Scientist: The target is a polyketide cyclase/dehydrase from Catenulispora, possibly a single domain of it. Its sequence is: MWDYEFSATAEVTPHAVWTLWADPLGWHAWNDGVGEVELHGPFAAGTAFTMTPPGEDTIHMTITEVVPNQAWIDVCEVPGMLITTHHLIEDLGGGRTKVTYRTEITGEAADEVGPEIGPQICADFPDVVTKLLAVAASA

The starting design is a 66-residue minibinder: VKYKKSNRPAPPSVKRYVRWLFREYGLPGEEEIDGLETEEDVVKLLERKGNPEALELYEIFIQLFR

Predicted complex (target, then binder):
Amino acid sequence: MWDYEFSATAEVTPHAVWTLWADPLGWHAWNDGVGEVELHGPFAAGTAFTMTPPGEDTIHMTITEVVPNQAWIDVCEVPGMLITTHHLIEDLGGGRTKVTYRTEITGEAADEVGPEIGPQICADFPDVVTKLLAVAASA
Amino acid sequence: VKYKKSNRPAPPSVKRYVRWLFREYGLPGEEEIDGLETEEDVVKLLERKGNPEALELYEIFIQLFR
């Protein structure tokens, strides 16, 4: 298993953050790496979606869980390994919110491949989380 | 740097996935992986090994990490 997470806190509500996540057409405002995004259904468990970062091939994912104002989870399924990304909101009280991005790479190939691809997948998590919270605070 | 899919360099992550395939399917000549330069070279190597399942899994992997 390979894993990584990054968290930050800000003076924002859980709902302010959730609104940005639940609007994939708006993700490029705080996430420079997403490029083109297509949802093949609602922002809900079971929906397939794609991202096409600028100059890259299209990445195919599936939403596995959506808990409004709390969490959503996607998976990228690869033969021999599964890449699971958690997007978490924790209400800290007092008008403060903690956001966490966590990726886990599991399966038979994870120990061989995970250390090479994991850092590349997660490299922008600090920037993305920080920009997400900044945009949520200005809303 | 942008490349055509067939001419793209074979990065360390791709070579590690191919190494896992060699072990999973018992393919001989794992040392040949270190000399691969492009993704086209990977396809040619897997074709020469004659295991259609390994090639199929490689093609799925590469489509998902581009």

Where does it sit on the target?

Colleague: On a site formed by a helical stretch, neighboring strands and their loops. The target's helix presents Glu112 and Glu116 beside nonpolar Val113 and Ile117, while Val78, Pro79 and Met81 form a hydrophobic patch nearby. The binder faces these with helices 1 and 4. All structures and outcomes here are computed, not measured. Each variant is compared with the baseline, the best design so far.

Scientist: Binder Ser13, in helix 1, only grazes target Val113, Glu116 and Ile117. Does predicted binding go down with S13N?

Colleague: Yes, it goes down. No reliable pose emerges, so contacts cannot explain why, though the larger asparagine may fit poorly against the target's helix.

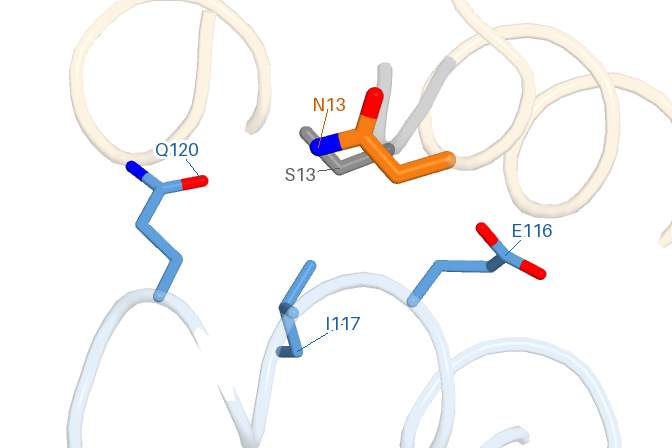
S13N, with the old side chain in gray, the new one in orange, and target Glu116, Ile117 and Gln120 in blue. Each close-up shows one of several predicted models, with close polar atoms joined by dashes; the description keeps to bonds found in a majority of the models.

Scientist: Binder Arg16, also in helix 1, lies against target Glu112, Val113 and Glu116, forming salt bridges with both glutamates. Does modelled binding rise after R16N?

Colleague: No, it falls, and the binder's placement is uncertain. Asparagine cannot form those salt bridges, but it is also a poor helix former, so charge need not be the cause.

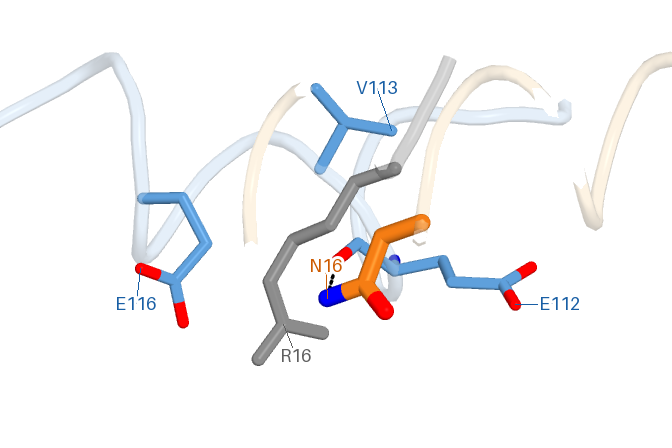
R16N beside target Glu112, Val113 and Glu116.

Scientist: In helix 4, binder Phe61 rests on target Val78 and Met81. Is predicted binding worse or better with F61E?

Colleague: Far worse, with no dependable pose. The substitution probably puts a charge on a hydrophobic patch, where it would shed water without gaining a partner.

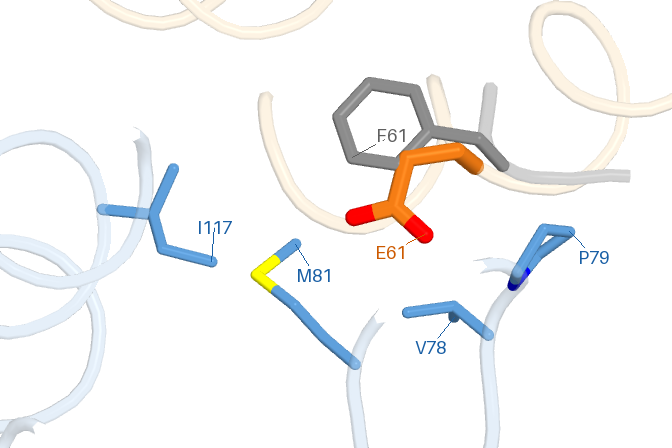
F61E with target Val78, Pro79, Met81 and Ile117.

Scientist: Back to binder Arg16 and its salt bridges to target Glu112 and Glu116. How would R16A change engagement?

Colleague: It is predicted to strengthen engagement, and this variant becomes the baseline. Ala16 touches target Glu112 and Val113, while binder Tyr17 loses contact with target Val78. The salt bridges appear dispensable. Since asparagine fares poorly here, a small side chain that favors a helix is probably what suits this spot.

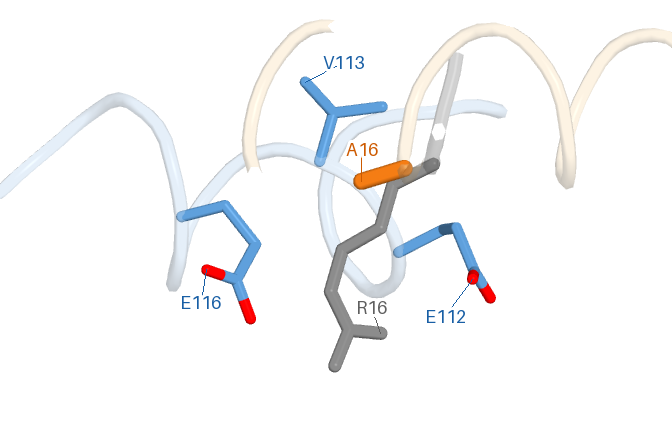
R16A beside target Glu112, Val113 and Glu116.

Scientist: Binder Arg19, in helix 1, leans on target Glu112 and forms a salt bridge with it. Would R19E be expected to raise or lower binding?

Colleague: Lower it, most likely. Glu19 sits near target Glu112, suggesting that repulsion replaces attraction. Binder Ser13 and Ala16 also lose their respective contacts with target Ile117 and Glu112.

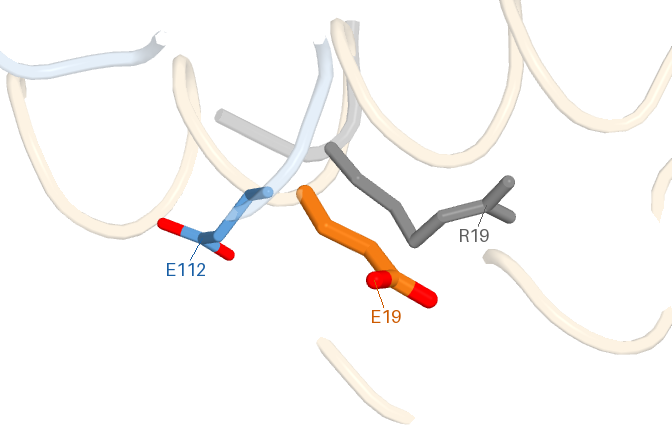
R19E near target Glu112.

Scientist: Binder Trp20, in helix 1, covers target loop residues Pro79, Gly80, Glu108 and Ala109. Does W20D damage the interface?

Colleague: Yes, predicted binding suffers badly, and no trustworthy pose results. Aspartate lacks the broad ring that spans both loops, and target Glu108 may repel it.

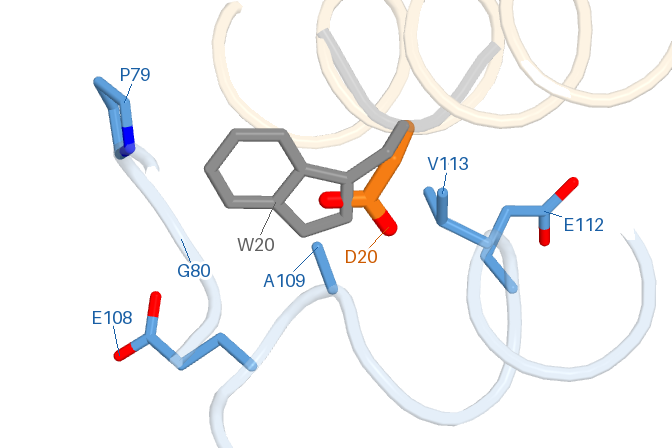
W20D laid onto the earlier design's pose, with target Pro79, Gly80, Glu108, Ala109, Glu112 and Val113.

Scientist: In this baseline, binder loop residue Arg8 just brushes target Asp57. Does predicted binding drop after R8N?

Colleague: No, it stays about level, and the baseline keeps arginine. Asn8 has no consistent target contact. The pose shifts, with binder Tyr17 meeting target Met81 and binder Ser13 leaving target Ile117. Such a marginal arginine contact probably contributes little.

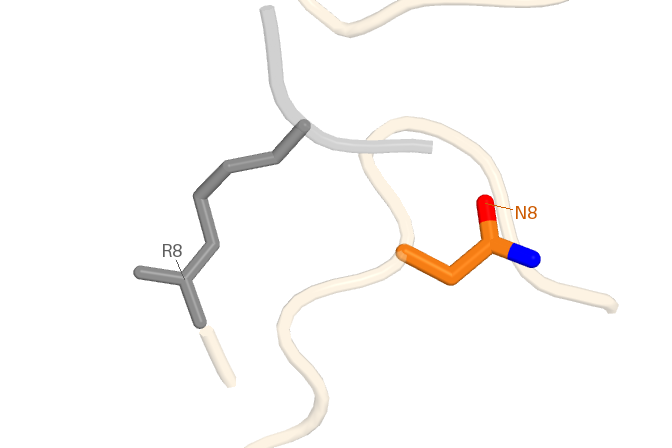
R8N, with the old binder laid onto the new pose and no target residue close enough to draw.

Scientist: Binder Phe65, in helix 4, nestles against target Val78, Ile83 and Ile117. Does computed binding rise with F65Y?

Colleague: No, it falls. Of those partners, Tyr65 keeps only Ile117. Its added hydroxyl may be hard to accommodate among nonpolar side chains.

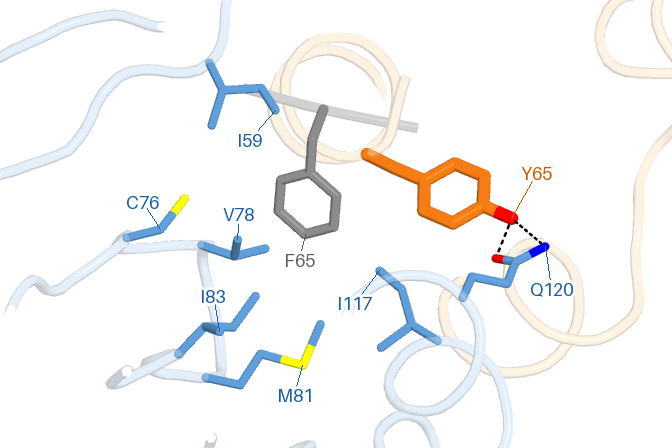
F65Y with target Ile59, Cys76, Val78, Met81, Ile83, Ile117 and Gln120.

Scientist: F65Q replaces the same ring, in the same hydrophobic cluster, with an amide. Is predicted binding worse or better?

Colleague: Far worse, and the binder cannot be placed with confidence. A flexible, polar glutamine is presumably a poor match for that greasy surface.

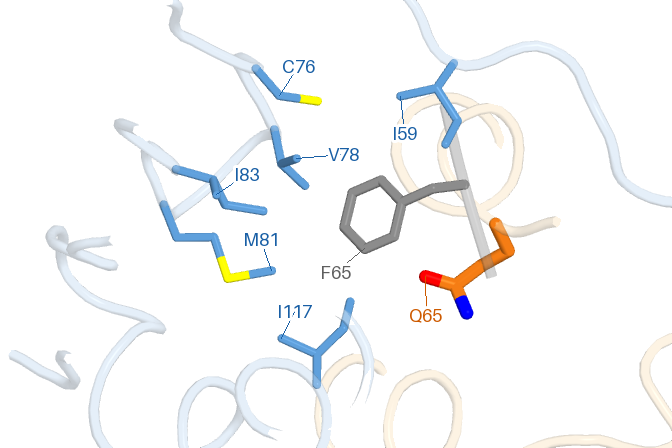
F65Q laid onto the earlier design's pose, with target Ile59, Cys76, Val78, Met81, Ile83 and Ile117.

Scientist: How would F65M change engagement, given the ring's contacts with target Val78, Ile83 and Ile117?

Colleague: It weakens modelled engagement. Met65 reaches only target Ile117. Being hydrophobic seems insufficient here, so the shape of the phenyl ring probably matters too.

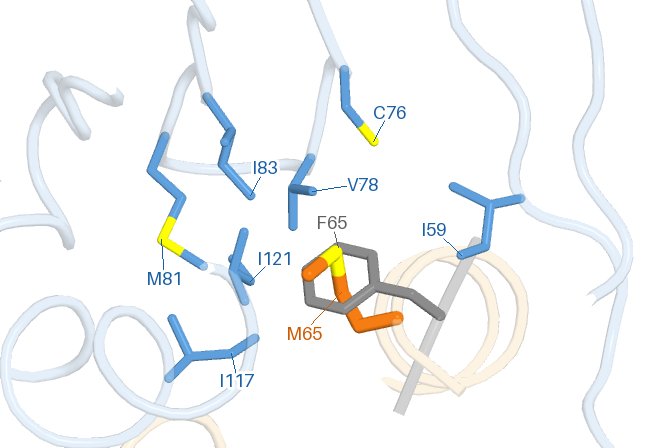
F65M with target Ile59, Cys76, Val78, Met81, Ile83, Ile117 and Ile121.

Scientist: Binder Leu64, in helix 4, touches target Val78. Would L64Y be expected to raise or lower binding?

Colleague: Raise it, most likely, making R16A/L64Y the baseline. Tyr64 lies against target Ile59, Cys76 and Val78 and hydrogen-bonds to the backbone of target His60. Binder Tyr17 also gains target Met81, while binder Ser13 loses target Ile117. The benefit plausibly comes from reaching farther across the strands and adding a polar anchor.

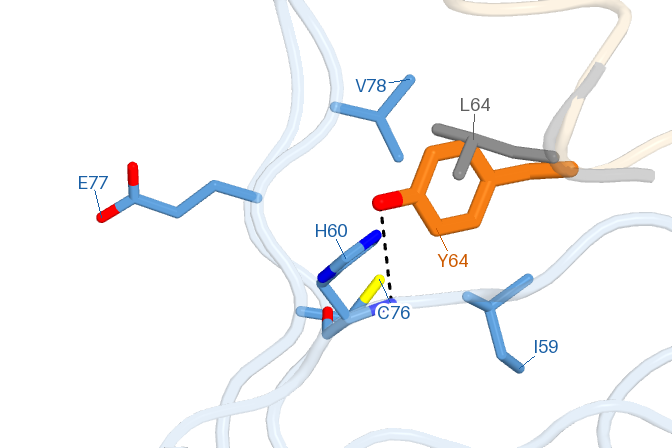
L64Y, with the old binder laid onto the new pose beside target Ile59, His60, Cys76, Glu77 and Val78.

Scientist: Binder Phe65 now contacts target Val78, Ile83, Ile117 and Ile121. Does F65D harm the interface?

Colleague: Yes, binding is expected to suffer greatly. Asp65 retains only target Ile117. Binder Ser13 regains that residue too, but binder Tyr64 loses its hydrogen bond and binder Tyr17 leaves target Met81. A short, charged side chain probably leaves the cluster poorly covered and is costly to bury.

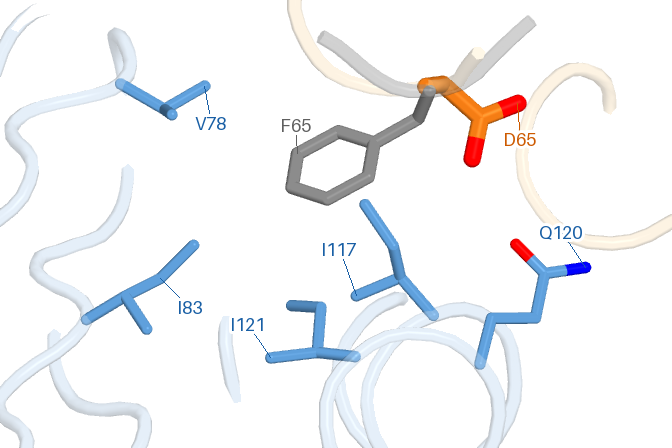
F65D with target Val78, Ile83, Ile117, Gln120 and Ile121.

Scientist: Binder Tyr64 spans target Ile59, Cys76 and Val78 and bonds to the His60 backbone. Does predicted binding go down with Y64R?

Colleague: No, it goes up instead, and the baseline becomes R16A/L64R. Arg64 rests on target Cys76 and Val78, hydrogen-bonds to the backbone of target Glu77, and pairs its own backbone with that of target His60. Elsewhere, binder Arg8 gains a salt bridge to target Asp57, and binder Ser13 and Ala16 pick up target Ile117 and Glu116, respectively. Binder Tyr17 and Phe61 leave target Met81, and Phe61 also leaves target Val113. Arginine's long stem and polar tip may suit these strands, though the wider rearrangement could contribute.

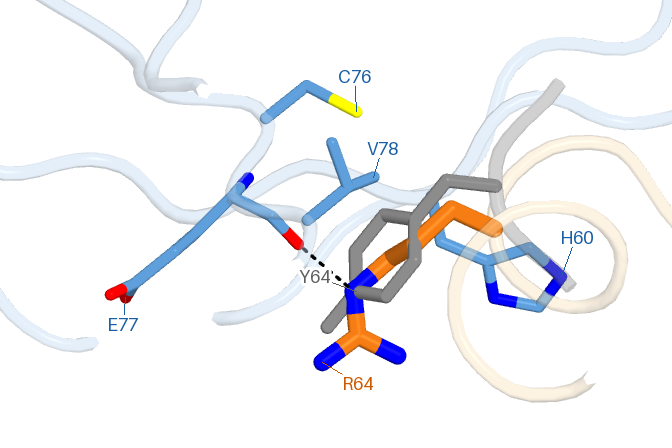
Y64R, with the old binder laid onto the new pose beside target His60, Cys76, Glu77 and Val78.

Scientist: Binder Leu57, in helix 4, sits against target Pro79. Does modelled binding rise after L57A?

Colleague: No, it falls. Ala57 still touches the proline, and binder Tyr17, Phe61 and Phe65 even gain contacts, while binder Trp20 loses target Glu112. The contacts offer no clear explanation, but alanine may cover less of the proline ring.

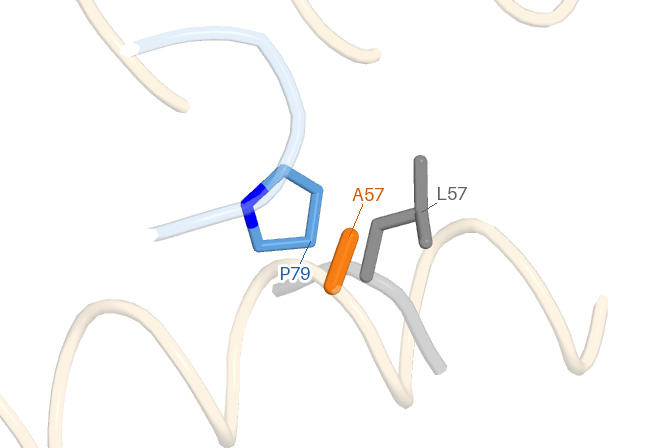
L57A next to target Pro79.

Scientist: Binder Phe61 now rests on target Val78 alone. Is predicted binding worse or better with F61V?

Colleague: Far worse. Val61 touches target Val78 and Pro79, but binder Trp20 loses target Glu112 and binder Phe65 loses target Ile59. Valine is smaller and branches near the backbone, so it probably fills the space poorly and suits the helix less well.

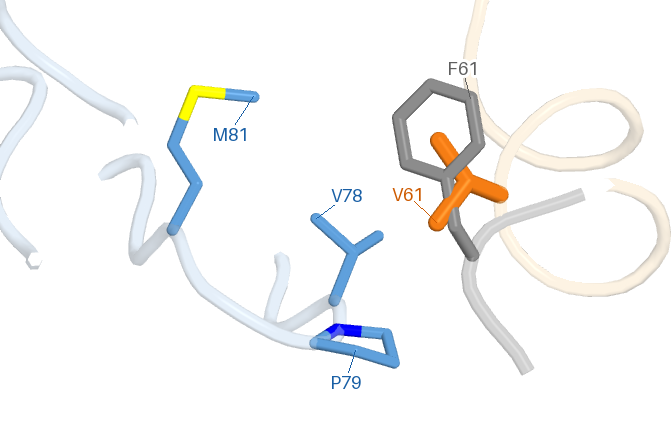
F61V with target Val78, Pro79 and Met81.

Scientist: In this baseline, binder Ser13 lies against target Glu116 and Ile117. How would S13N change engagement here?

Colleague: It sharply weakens predicted engagement. Asn13 keeps both partners, while binder Ala16 loses target Glu112. That hardly explains so large a drop, but asparagine is unfavorable in both backgrounds, perhaps because its bulk keeps the helices from settling together.

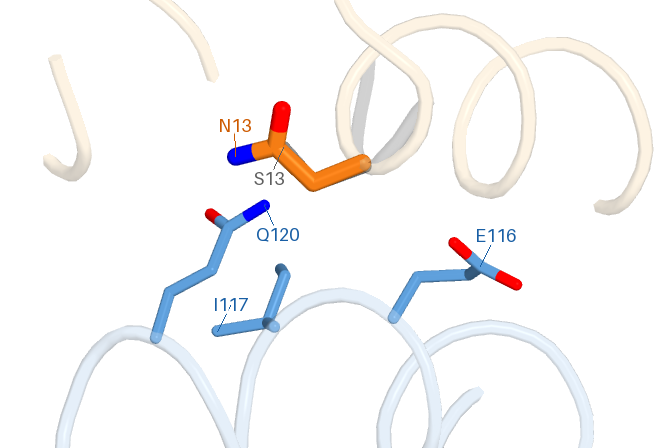
S13N with target Glu116, Ile117 and Gln120.

Scientist: Binder Pro12, early in helix 1, contacts target Glu116. Would P12K be expected to raise or lower binding?

Colleague: Lower it, most likely by a lot. Lys12 scarcely reaches target Glu116, despite their opposite charges. Binder Ala16, Arg64 and Phe65 lose target Glu112, Cys76 and Ile59, respectively, although binder Phe61 and Phe65 gain other contacts. Proline's rigidity may help set the start of the helix in place.

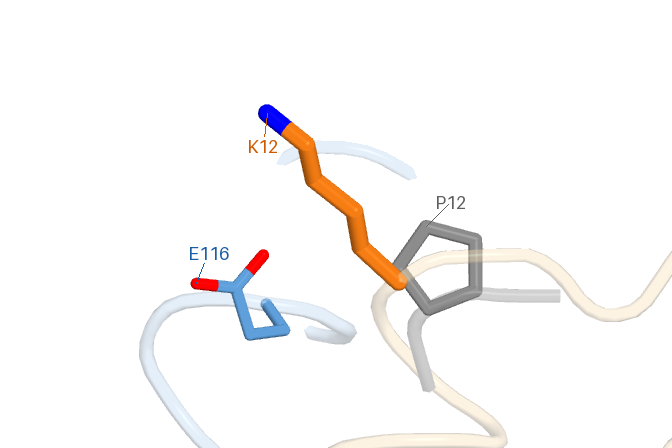
P12K near target Glu116.

Scientist: Arg66, in the binder's terminal loop, lies against target Asp57 and forms a salt bridge with it. It also makes backbone hydrogen bonds with target Thr58 and His60. Does R66H damage the interface?

Colleague: Yes, predicted binding suffers. His66 keeps only the backbone bond to target Thr58. Binder Arg64 loses target Cys76, while binder Phe65 gains target Ile83. Shorter and mostly neutral, histidine is probably a poorer partner for the aspartate.

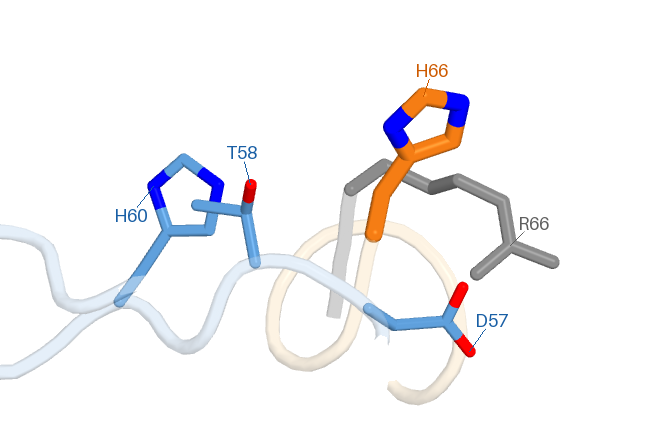
R66H with target Asp57, Thr58 and His60.

Scientist: Binder Arg64 touches target Cys76 and Val78 and bonds to the backbones of target His60 and Glu77. Does computed binding go down after R64M?

Colleague: Yes, it goes down steeply. Met64 keeps the packing but neither hydrogen bond. Binder Trp20, Phe65 and Arg66 lose packing against target Glu112, Ile59 and Asp57, respectively, although binder Phe61 regains target Met81. Since tyrosine also outranks leucine here, the position seems to reward reach combined with hydrogen bonding.

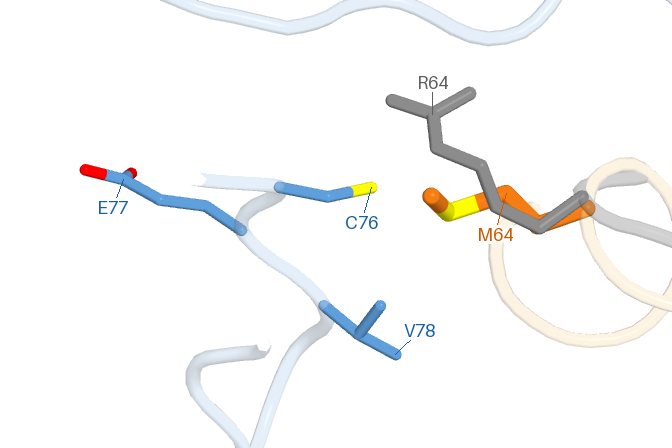
R64M, with the old binder laid onto the new pose beside target Cys76, Glu77 and Val78.

Scientist: Which design ranks best overall?

Colleague: R16A/L64R, which ranks far above the start and has a confidently predicted interface. Its sequence is: VKYKKSNRPAPPSVKAYVRWLFREYGLPGEEEIDGLETEEDVVKLLERKGNPEALELYEIFIQRFR

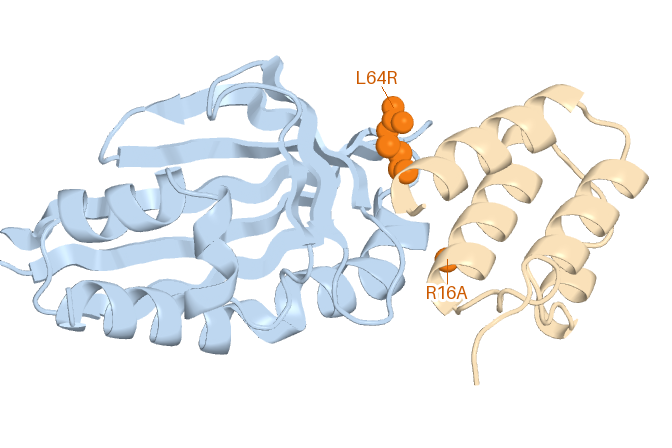
The whole final complex, with the target in pale blue, the binder in pale orange, and the R16A/L64R side chains as orange spheres.

Scientist: What does this target want from a binder?

Colleague: The predictions favor a hydrophobic center with polar anchors around it. On binder helix 4, that means Leu57 against target Pro79, Phe61 against target Val78, and Phe65 among target Ile59, Cys76 and Ile117. Beside them, binder position 64 does best with a long side chain that can hydrogen-bond, arginine ahead of tyrosine, and binder Arg66 supplies a positive partner for target Asp57.

On binder helix 1, they favor rigid Pro12 and small Ser13 and Ala16 facing the target's helix, Arg19 paired with target Glu112, and the broad ring of binder Trp20 across the target's loops. Not every nearby acid needs an arginine, since alanine ranks higher at binder position 16 and asparagine about equal at position 8.

They disfavor acidic side chains at binder positions 19, 20, 61 and 65, asparagine at 13 or 16, lysine at 12, methionine at 64, histidine at 66, and smaller side chains at 57 or 61. At position 65, even tyrosine and methionine are predicted to bind less well than phenylalanine.